A binder to this site has to cover aromatic and aliphatic side chains, fit against a glycine-bearing helix face, and satisfy the polar groups of the neighbouring loops, some of them acidic. The target is an AraC effector-binding domain-containing protein from Dyadobacter.

Target sequence: MQLKTIAPIHVFSFETVTTLRDLSRFVRVVVRQLYKDAIQNDLEITGPVYWVYKGADGNPDTPFTLTIALPVSQTEETITNSDFKLQTLPAFRCMSCIHEGEWSKLGDTYGGIISEILVKEPAMNGENREIYINMDFDHPERNITEVQIGLI

The starting design is a 93-residue minibinder: SPKDEDVLLLNVFPAPSDDPEFPVTVTIFFAVKKGKKVKVFNASFSLGGKEEEAIKGLEKAVKEAEKELSPEIRKKLKKLAKKALKIIRDLFS

Structure prediction before any mutation:
């Protein structure tokens, strides 16, 4: 478990306001389309996909911002045949932990990070990120996910 | 000392599930603080799954958190458990 400051990251991204109740509609679908559109626009993909949550509080109908972001090299090219957007995720101070294996146990990893934050009493900034280093729906025991909880 | 104890209800946003039928897992957290020490207890359940299983998971997490608390702070835990139960019922409504 590690305190980090992540440098700004250029991304090709989908961004929407959604709720917990509606979240399942974005699972698997958006990432496939991001890769397809990135390749079609000759973007240089530089890392694994990020899921970024801003303003989630666990209530099923509370609106929050979801950003699904594919790291790419910086470019001045205009994207013309996709609804996805280039943006830069800002520098991000966070408490980080690597989760190995099944996503059904991500709650334990989140709990460990939250416990560490509450012991040290730093202020959370309301943003958390999941970096899907290995994202295999058929072999969940092989997955590798970095969890980052944002700090002020 | 009871004045050095607290309990907080924490809600953590869902993650993808390993279950192909229920692609989202939701986790509810309670944090028990005793001075500088913190323990986190959680209940995880599948969105769209069985409400009874989610409620049983919540009851288990509350029972385990309760063991860490004085009787006075257990009253606060009971109030937070009612809030958590409402969240579960709203998710399954």
């Amino acid at each position: 478990m590690q305190l980090k400051t992540i440098a700004p990251i250029h991304v090709f991204s989908f961004e929407t306001v959604t709720t917990l109740r509606d979240l399942s509609r974005f699972v698997r679908v958006v990432v496939r389309q991001l890769y397809k559109d990135a390749i079609q626009n000759d973007l240089e993909i530089t890392g694994p996909v990020y899921w970024v949550y801003k303003g989630a509080d666990g209530n099923p109908d509370t609106p929050f911002t979801l950003t699904i972001a594919l790291p790419v090299s910086q470019t001045e090219e205009t994207i013309t045949n996709s609804d996805f957007k280039l943006q830069t995720l800002p520098a991000f101070r966070c408490m980080s932990c690597i989760h190995e294996g099944e996503w059904s146990k991500l709650g334990d990893t989140y709990g460990g990070i939250i416990s560490e934050i509450l012991v040290k009493e730093p202020a959370m900034n309301g943003e958390n990120r999941e970096i899907y280093i290995n994202m295999d729906f058929d072999h969940p025991e092989r997955n590798i996910t970095e969890v980052q909880i944002g700090l002020i | 000392s009871p004045k050095d104890e607290d309990v907080l209800l924490l809600n953590v946003f869902p993650a993808p599930s390993d279950d192909p039928e229920f692609p989202v897992t939701v986790t509810i957290f309670f944090a028990v603080k005793k001075g500088k020490k913190v323990k986190v207890f959680n209940a995880s359940f599948s969105l769209g799954g069985k409400e009874e299983e989610a409620i049983k998971g919540l009851e288990k997490a509350v029972k385990e958190a309760e063991k860490e608390l004085s009787p006075e702070i257990r009253k606060k835990l009971k109030k937070l458990a009612k809030k958590a139960l409402k969240i579960i019922r709203d998710l399954f409504s």

All structures and binding changes here are computed rather than measured, reflecting how a structure prediction model rates each variant's interface. Each round edits the best binder so far, called the parent.

## Round 1: positions 12 and 29

Changing valine 12 to tyrosine and phenylalanine 29 to histidine lowers predicted affinity. In the parent, loop residue Val12 touches the target's Tyr110, while Phe29 on strand 3 covers the target helix at Gly107, Tyr110 and Gly111. The variant cannot be placed reliably, so its contacts are unknown. A polar histidine may cover that helix less well, but either edit could be responsible.

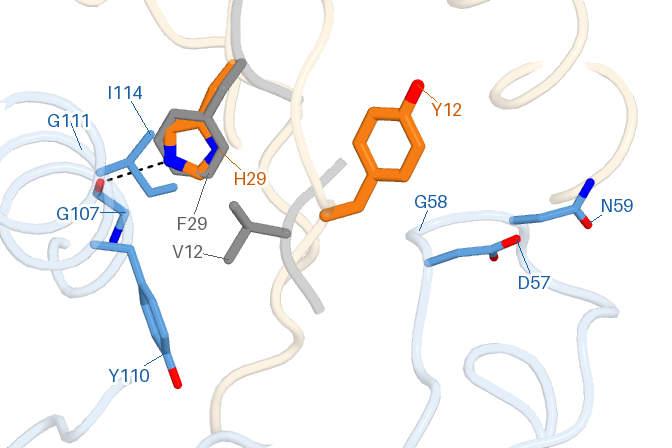
Phenylalanine 29 to histidine and valine 12 to tyrosine, with old side chains gray, new ones orange, and target residues including Gly107, Tyr110 and Gly111 blue. These views use one predicted model apiece and draw its polar contacts as dashes; the description keeps to bonds found in a majority of the models.

## Round 2: positions 15 and 16

With alanine 15 to serine and proline 16 to leucine, both on strand 2, predicted affinity rises sharply. Ser15 rests against the target's Leu106, which alanine only grazes. Leu16 keeps proline's contacts with the target's Trp103 and Tyr132 and also reaches Val27 and Trp51. Better filling of this largely aromatic pocket is a plausible cause, although neither edit is tested alone.

Elsewhere, binder Leu10 gains target Leu118, binder Val40 leaves target Gly111, and binder Asn11 loses its hydrogen bond to the target's Asp57 backbone and its contact with Gly58. Both edits are carried forward.

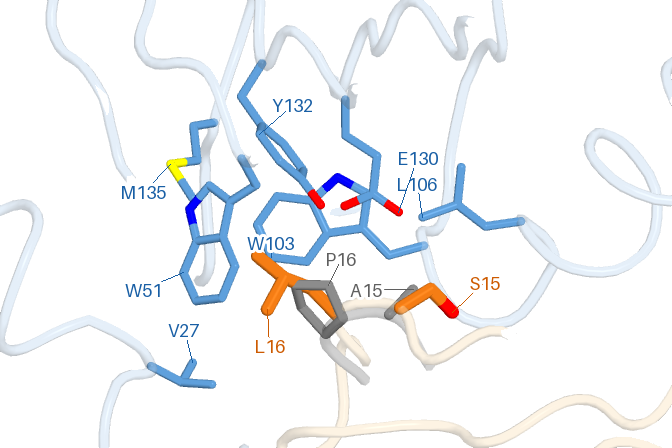
Proline 16 to leucine and alanine 15 to serine, among the target's Val27, Trp51, Trp103, Leu106 and Tyr132.

## Round 3: positions 18 and 87

Aspartate 18 to arginine, paired with isoleucine 87 to methionine, is predicted to be strongly deleterious. The parent's loop residue Asp18 lies against the target's Glu102, Trp103 and Pro140, and hydrogen bonds to the backbone of Trp103 and Ser104 and to the Ser104 side chain. Binder Ile87, on helix 2, only brushes target Gly58. No dependable placement emerges for the variant. Loss of the aspartate's bonds is the likelier cause, though the pairing leaves that open.

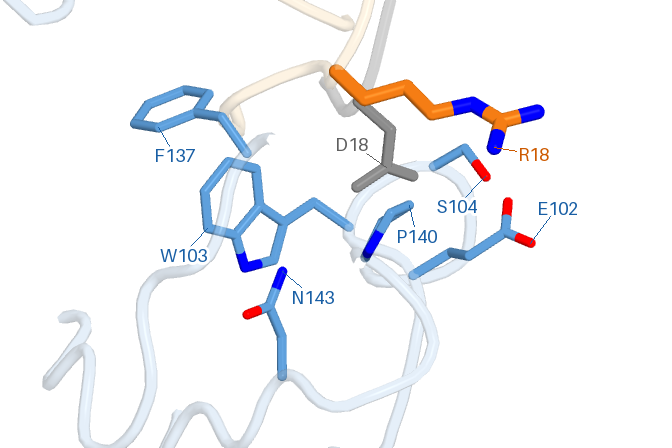
Aspartate 18 to arginine, beside the target's Glu102, Trp103, Ser104 and Pro140.

## Round 4: position 17

Predicted affinity falls steeply on changing serine 17 to phenylalanine. This loop serine hardly meets the target's Trp103, whereas phenylalanine presses on the target's Ser104. Since Ser104 is a hydrogen-bond partner of binder Asp18, the ring may be crowding a polar site where extra bulk has little to offer.

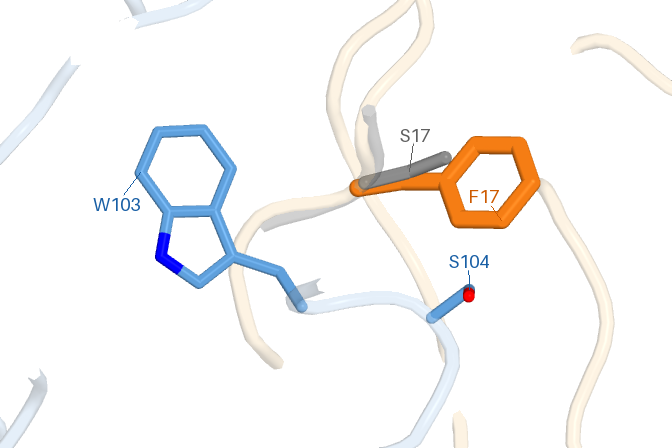
Serine 17 to phenylalanine, with the target's Trp103 and Ser104.

## Round 5: position 23

Proline 23 to methionine is expected to hurt binding. The loop proline touches the target's Val27, and methionine keeps that contact while adding Ser24. Binder Val40 regains target Gly111, and binder Leu10 loses target Leu118. Proline restricts the backbone, so a looser loop may cost more than the added contact returns.

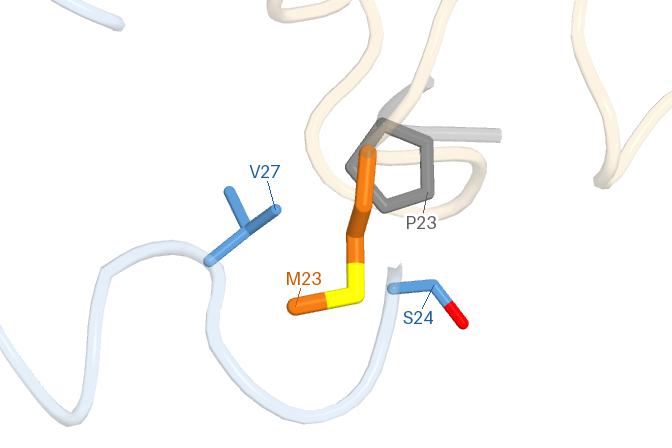
Proline 23 to methionine, next to the target's Ser24 and Val27.

## Round 6: position 23 again

With proline 23 to leucine, predicted affinity is much lower than the parent's. Leucine still meets the target's Val27, and the binder's Val40 and Leu10 contacts change as in round 5. Both replacements are consistent with a loop that depends on proline's shape, but the contacts do not explain why leucine costs so much.

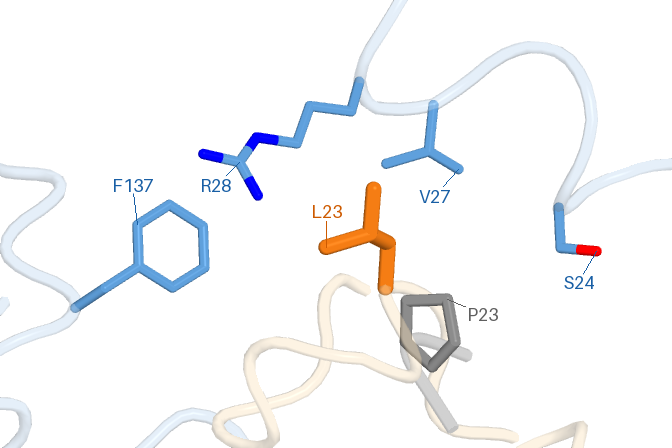
Proline 23 to leucine, near the target's Ser24, Val27, Arg28 and Phe137.

## Round 7: positions 13 and 24

Phenylalanine 13 to isoleucine and valine 24 to isoleucine together give a large increase in predicted affinity. On strand 2, the parent's Phe13 lies against the target's Tyr110, Ile114 and Asn128, having faced Leu20, Tyr53, Ala56 and Phe64 in the starting design. Ile13 retains only target Tyr110. On strand 3, Ile24 keeps valine's contacts with the target's Leu23 and Ser24 and extends to Val27, while binder Val40 regains target Gly111.

The extra carbon at position 24 may improve nonpolar packing, and the smaller residue at 13 may let the strand settle. Their contributions cannot be separated, and both enter the new parent.

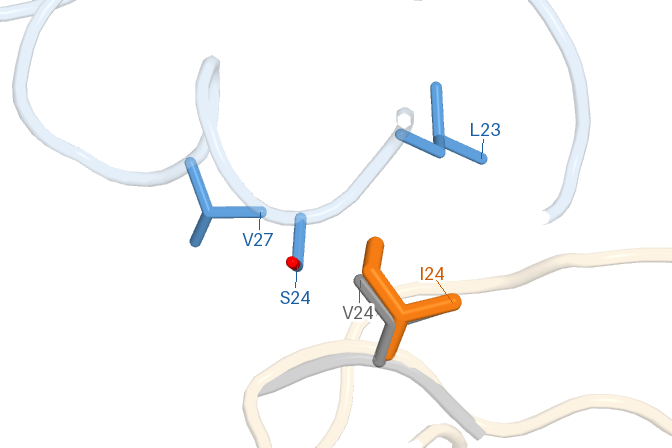
Valine 24 to isoleucine, with the target's Leu23, Ser24 and Val27.

## Round 8: position 18

On its own, aspartate 18 to lysine makes predicted affinity fall sharply. The modelled complex is too uncertain to assign contacts to lysine. Its amine cannot accept hydrogen bonds as a carboxylate can, which suggests that the parent's bonds to the target's Trp103 and Ser104 matter more than a positive charge near the target's Glu102.

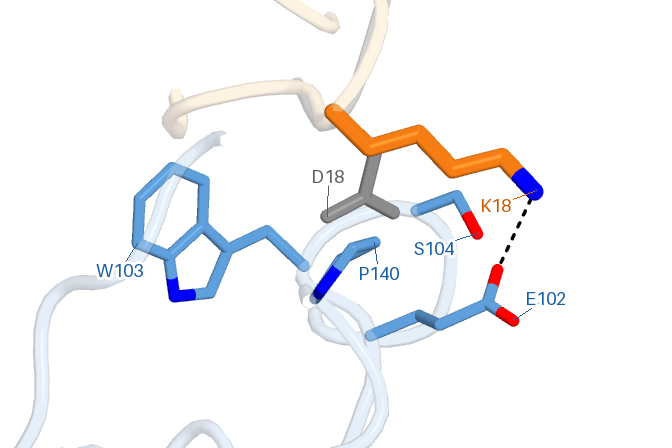
Aspartate 18 to lysine, alongside the target's Glu102, Trp103, Ser104 and Pro140.

## Round 9: positions 11 and 29

Predicted affinity decreases with asparagine 11 to histidine and phenylalanine 29 to glycine. Loop residue His11 touches the target's Asp57 just as asparagine does. Gly29 holds no lasting contact, whereas the parent's ring covers the target's Gly107, Tyr110, Gly111 and Ile114. Binder Asn42 moves its hydrogen bond from target Asp108 to the Gly107 backbone, and binder Val38 adds packing against target Ser115.

Glycines leave a flat patch on a helix that an aromatic ring covers well. Uncovering it probably explains the decrease, though the histidine may contribute.

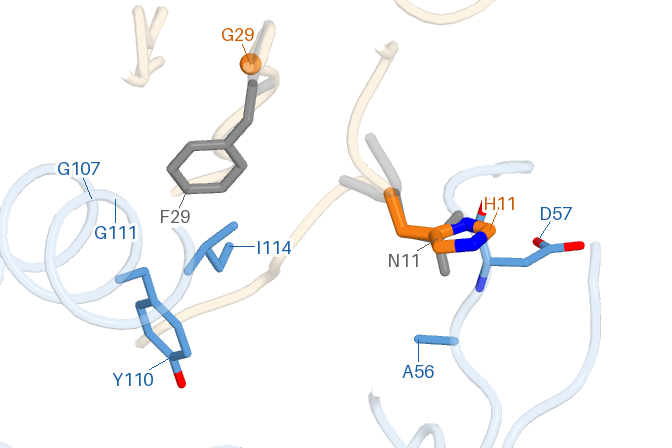
Phenylalanine 29 to glycine and asparagine 11 to histidine, with the target's Asp57, Gly107, Tyr110, Gly111 and Ile114.

## Round 10: position 38

Valine 38 to tryptophan is predicted to be neutral. On strand 4, Val38 hydrogen bonds through its backbone to the target's Ser115 and leans on Leu118 and Val119. Tryptophan keeps target Leu118 and bonds to its backbone, but gives up the other contacts, and the salt bridge from binder Lys33 to target Glu121 disappears. Gains and losses seem to cancel, and the parent keeps valine.

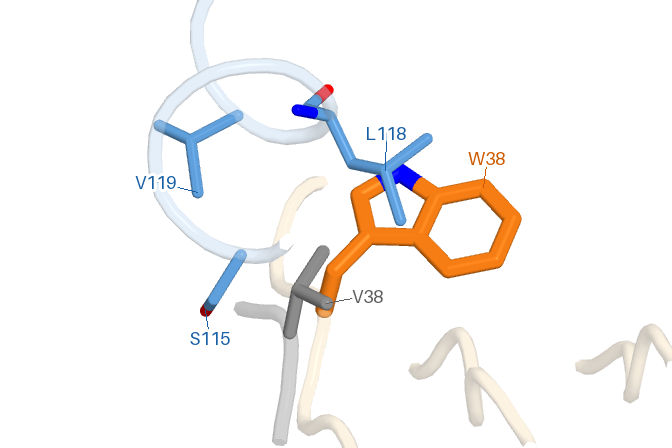
Valine 38 to tryptophan, against the target's Ser115, Leu118 and Val119.

## Round 11: position 12

Changing valine 12 to proline is expected to help binding. In this parent, Val12 touches the target's Gly58 instead of its starting partner Tyr110, and proline touches Gly58 too, so the contacts offer no explanation. Proline may hold the binder loop near its bound shape. The edit is carried forward.

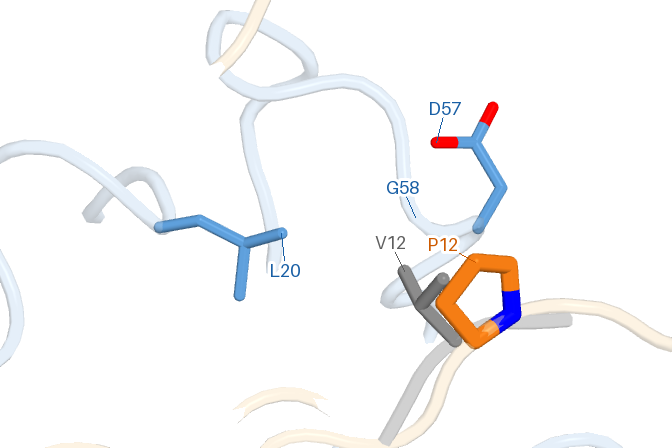
Valine 12 to proline, near the target's Leu20, Asp57 and Gly58.

## Round 12: position 15

Serine 15 to arginine gives far lower predicted affinity. Arginine keeps the contact with the target's Leu106 and adds hydrogen bonds to the backbone of Trp103 and Ser104. Binder Thr27 loses target Gly107, while binder Val38 and Ile87 gain packing against target Ser115 and Gly58, respectively. The new bonds may not repay the cost of fitting a long, charged side chain beside a leucine, on a target loop that binder Asp18 already engages.

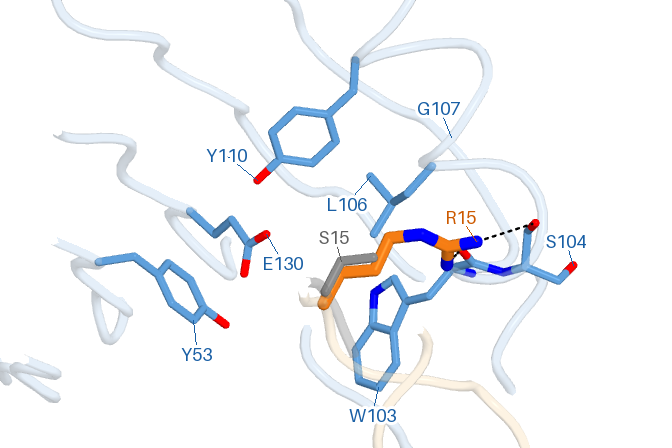
Serine 15 to arginine, among the target's Trp103, Ser104, Leu106 and Gly107.

## Round 13: positions 16 and 47

Leucine 16 to valine with leucine 47 to isoleucine is predicted to be deleterious. Val16 still meets the target's Trp51, Trp103 and Tyr132 but falls short of Val27, and binder Asp18 now sits close to the like charge of target Glu102. Loop position 47 stays marginal, skimming target Leu20 before and Leu20 and Arg21 after. As in round 2, the pocket appears to favor leucine's reach, although the edit is again not isolated.

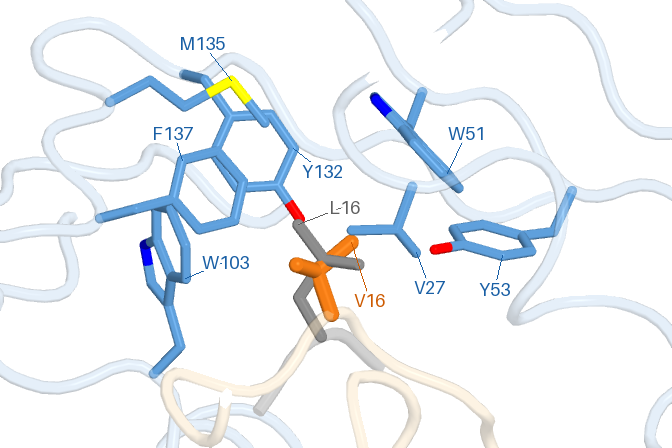
Leucine 16 to valine, with the target's Val27, Trp51, Trp103 and Tyr132.

## Round 14: positions 17 and 90

After serine 17 to leucine and aspartate 90 to tryptophan, predicted affinity decreases greatly. Leu17 comes against the target's Ser104, and binder Asp18 loses its contact with target Glu102 and its bonds to the Trp103 and Ser104 backbone. On helix 2, Trp90 preserves aspartate's backbone bond to target Arg21 and contact with Pro60, and adds Asn59. The disturbance of Asp18 points toward bulk at position 17, without clearing the tryptophan.

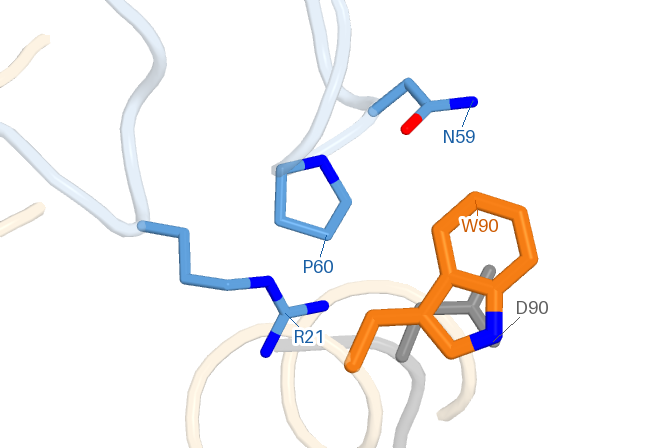
Aspartate 90 to tryptophan, beside the target's Arg21, Asn59 and Pro60.

## Round 15: position 38 again

Valine 38 to tryptophan, now in the parent carrying Pro12, leaves predicted affinity about the same. This time tryptophan keeps the bond to the target's Ser115 and the contacts with Leu118 and Val119, while adding a bond to the Leu118 backbone. Valine apparently supplies what this patch needs, and it stays.

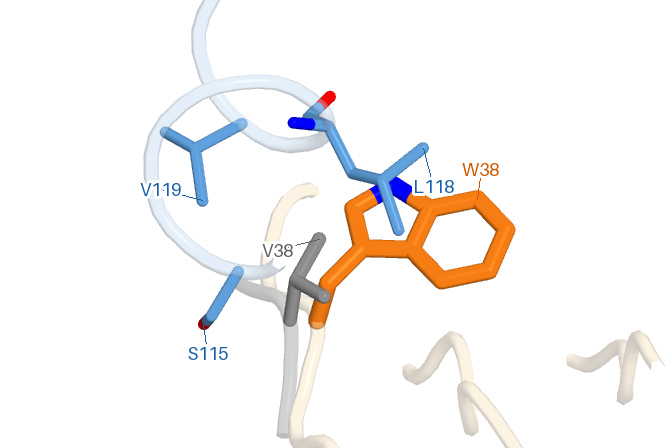
Valine 38 to tryptophan, with the target's Ser115, Leu118 and Val119.

## Round 16: positions 11 and 18

Asparagine 11 to arginine and aspartate 18 to tyrosine are together expected to hurt binding severely. Arg11 stays on the target's Asp57 and gains a hydrogen bond to Asn128. Tyr18 lies against the target's Trp103 and Phe137 but makes none of aspartate's hydrogen bonds. Read with round 8, this suggests that aromatic packing is a poor substitute for the carboxylate.

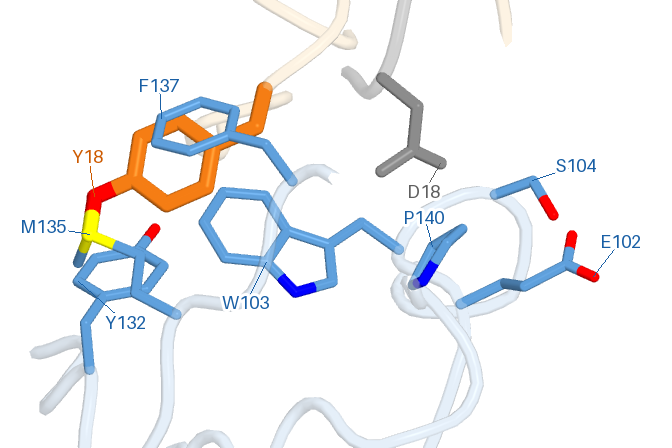
Aspartate 18 to tyrosine, near the target's Trp103, Ser104, Phe137 and Pro140.

## Round 17: positions 11 and 17

With asparagine 11 to isoleucine and serine 17 to glutamate, predicted affinity falls a long way. Ile11 keeps the contact with target Asp57, while Glu17 reaches target Ser104. The binder's Asp18 loses packing against target Trp103, its Val40 loses target Gly111, and its Phe29 gains target Gly107. Every larger residue tried at 17 meets Ser104 and accompanies a large predicted loss, so size may matter more than charge, though only phenylalanine is tested alone.

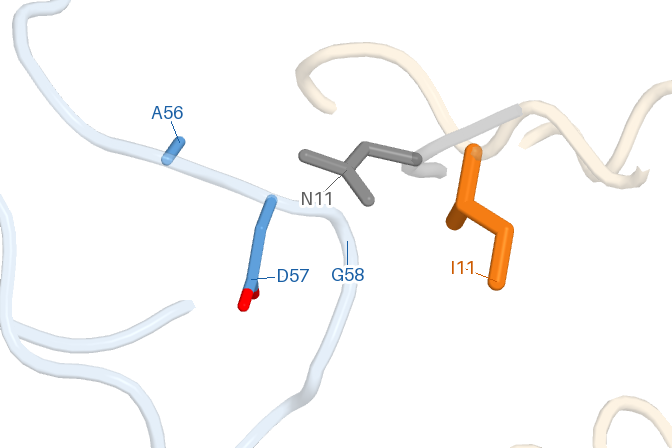
Asparagine 11 to isoleucine, next to the target's Ala56, Asp57 and Gly58.

## Round 18: positions 24 and 38

Isoleucine 24 to arginine plus valine 38 to isoleucine is predicted to be highly deleterious. Arg24 keeps the target's Leu23 and Ser24 but trades Val27 for Trp51, while Ile38 reproduces valine's contacts. Binder Pro12 and Phe29 gain target Leu20 and Gly107, respectively, and binder Ser93 gains a hydrogen bond to target Arg21. Since position 38 tolerates even tryptophan, a charge in the nonpolar surroundings of position 24 is the more probable cause.

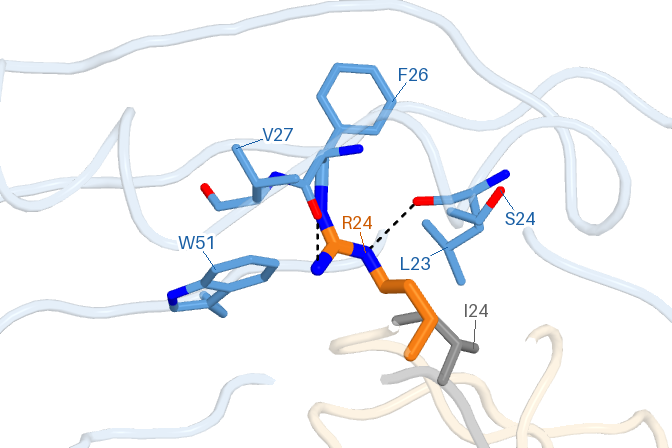
Isoleucine 24 to arginine, among the target's Leu23, Ser24, Val27 and Trp51.

## The best design and what the target favors

The best design is the parent from round 11, with predicted affinity far higher than the start's and a confidently modelled interface. It carries valine 12 to proline, phenylalanine 13 to isoleucine, alanine 15 to serine, proline 16 to leucine and valine 24 to isoleucine.

Final sequence: SPKDEDVLLLNPIPSLSDDPEFPITVTIFFAVKKGKKVKVFNASFSLGGKEEEAIKGLEKAVKEAEKELSPEIRKKLKKLAKKALKIIRDLFS

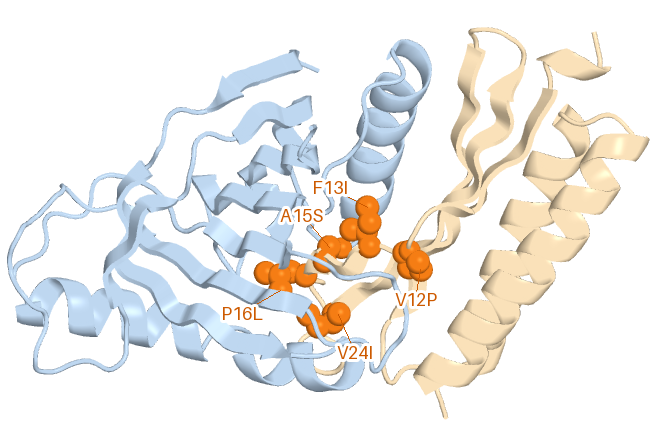
The whole final complex, with the target pale blue, the binder pale orange and side chains that differ from the start as orange spheres.

The predictions favor nonpolar side chains sized to each patch: binder Leu16 in the target pocket of Val27, Trp51, Trp103 and Tyr132, binder Ile24 against target Leu23 and Val27, and binder Ile13 and Phe29 on the target helix around Tyr110. These preferences come from paired edits. Single edits support proline at binder positions 12 and 23, serine at 15 and 17, and aspartate at 18, where it hydrogen bonds to the target's Trp103 and Ser104. The binder's Pro14, Val40 and Leu91 also contact the target but are untested, and valine suffices at 38.

The predictions disfavor replacing Asp18, enlarging Ser17, putting arginine at 15 or 24, and removing the rings of Pro23 or Phe29. They favor a close nonpolar fit, restrained loops and an undisturbed Asp18 over larger side chains that merely add contacts.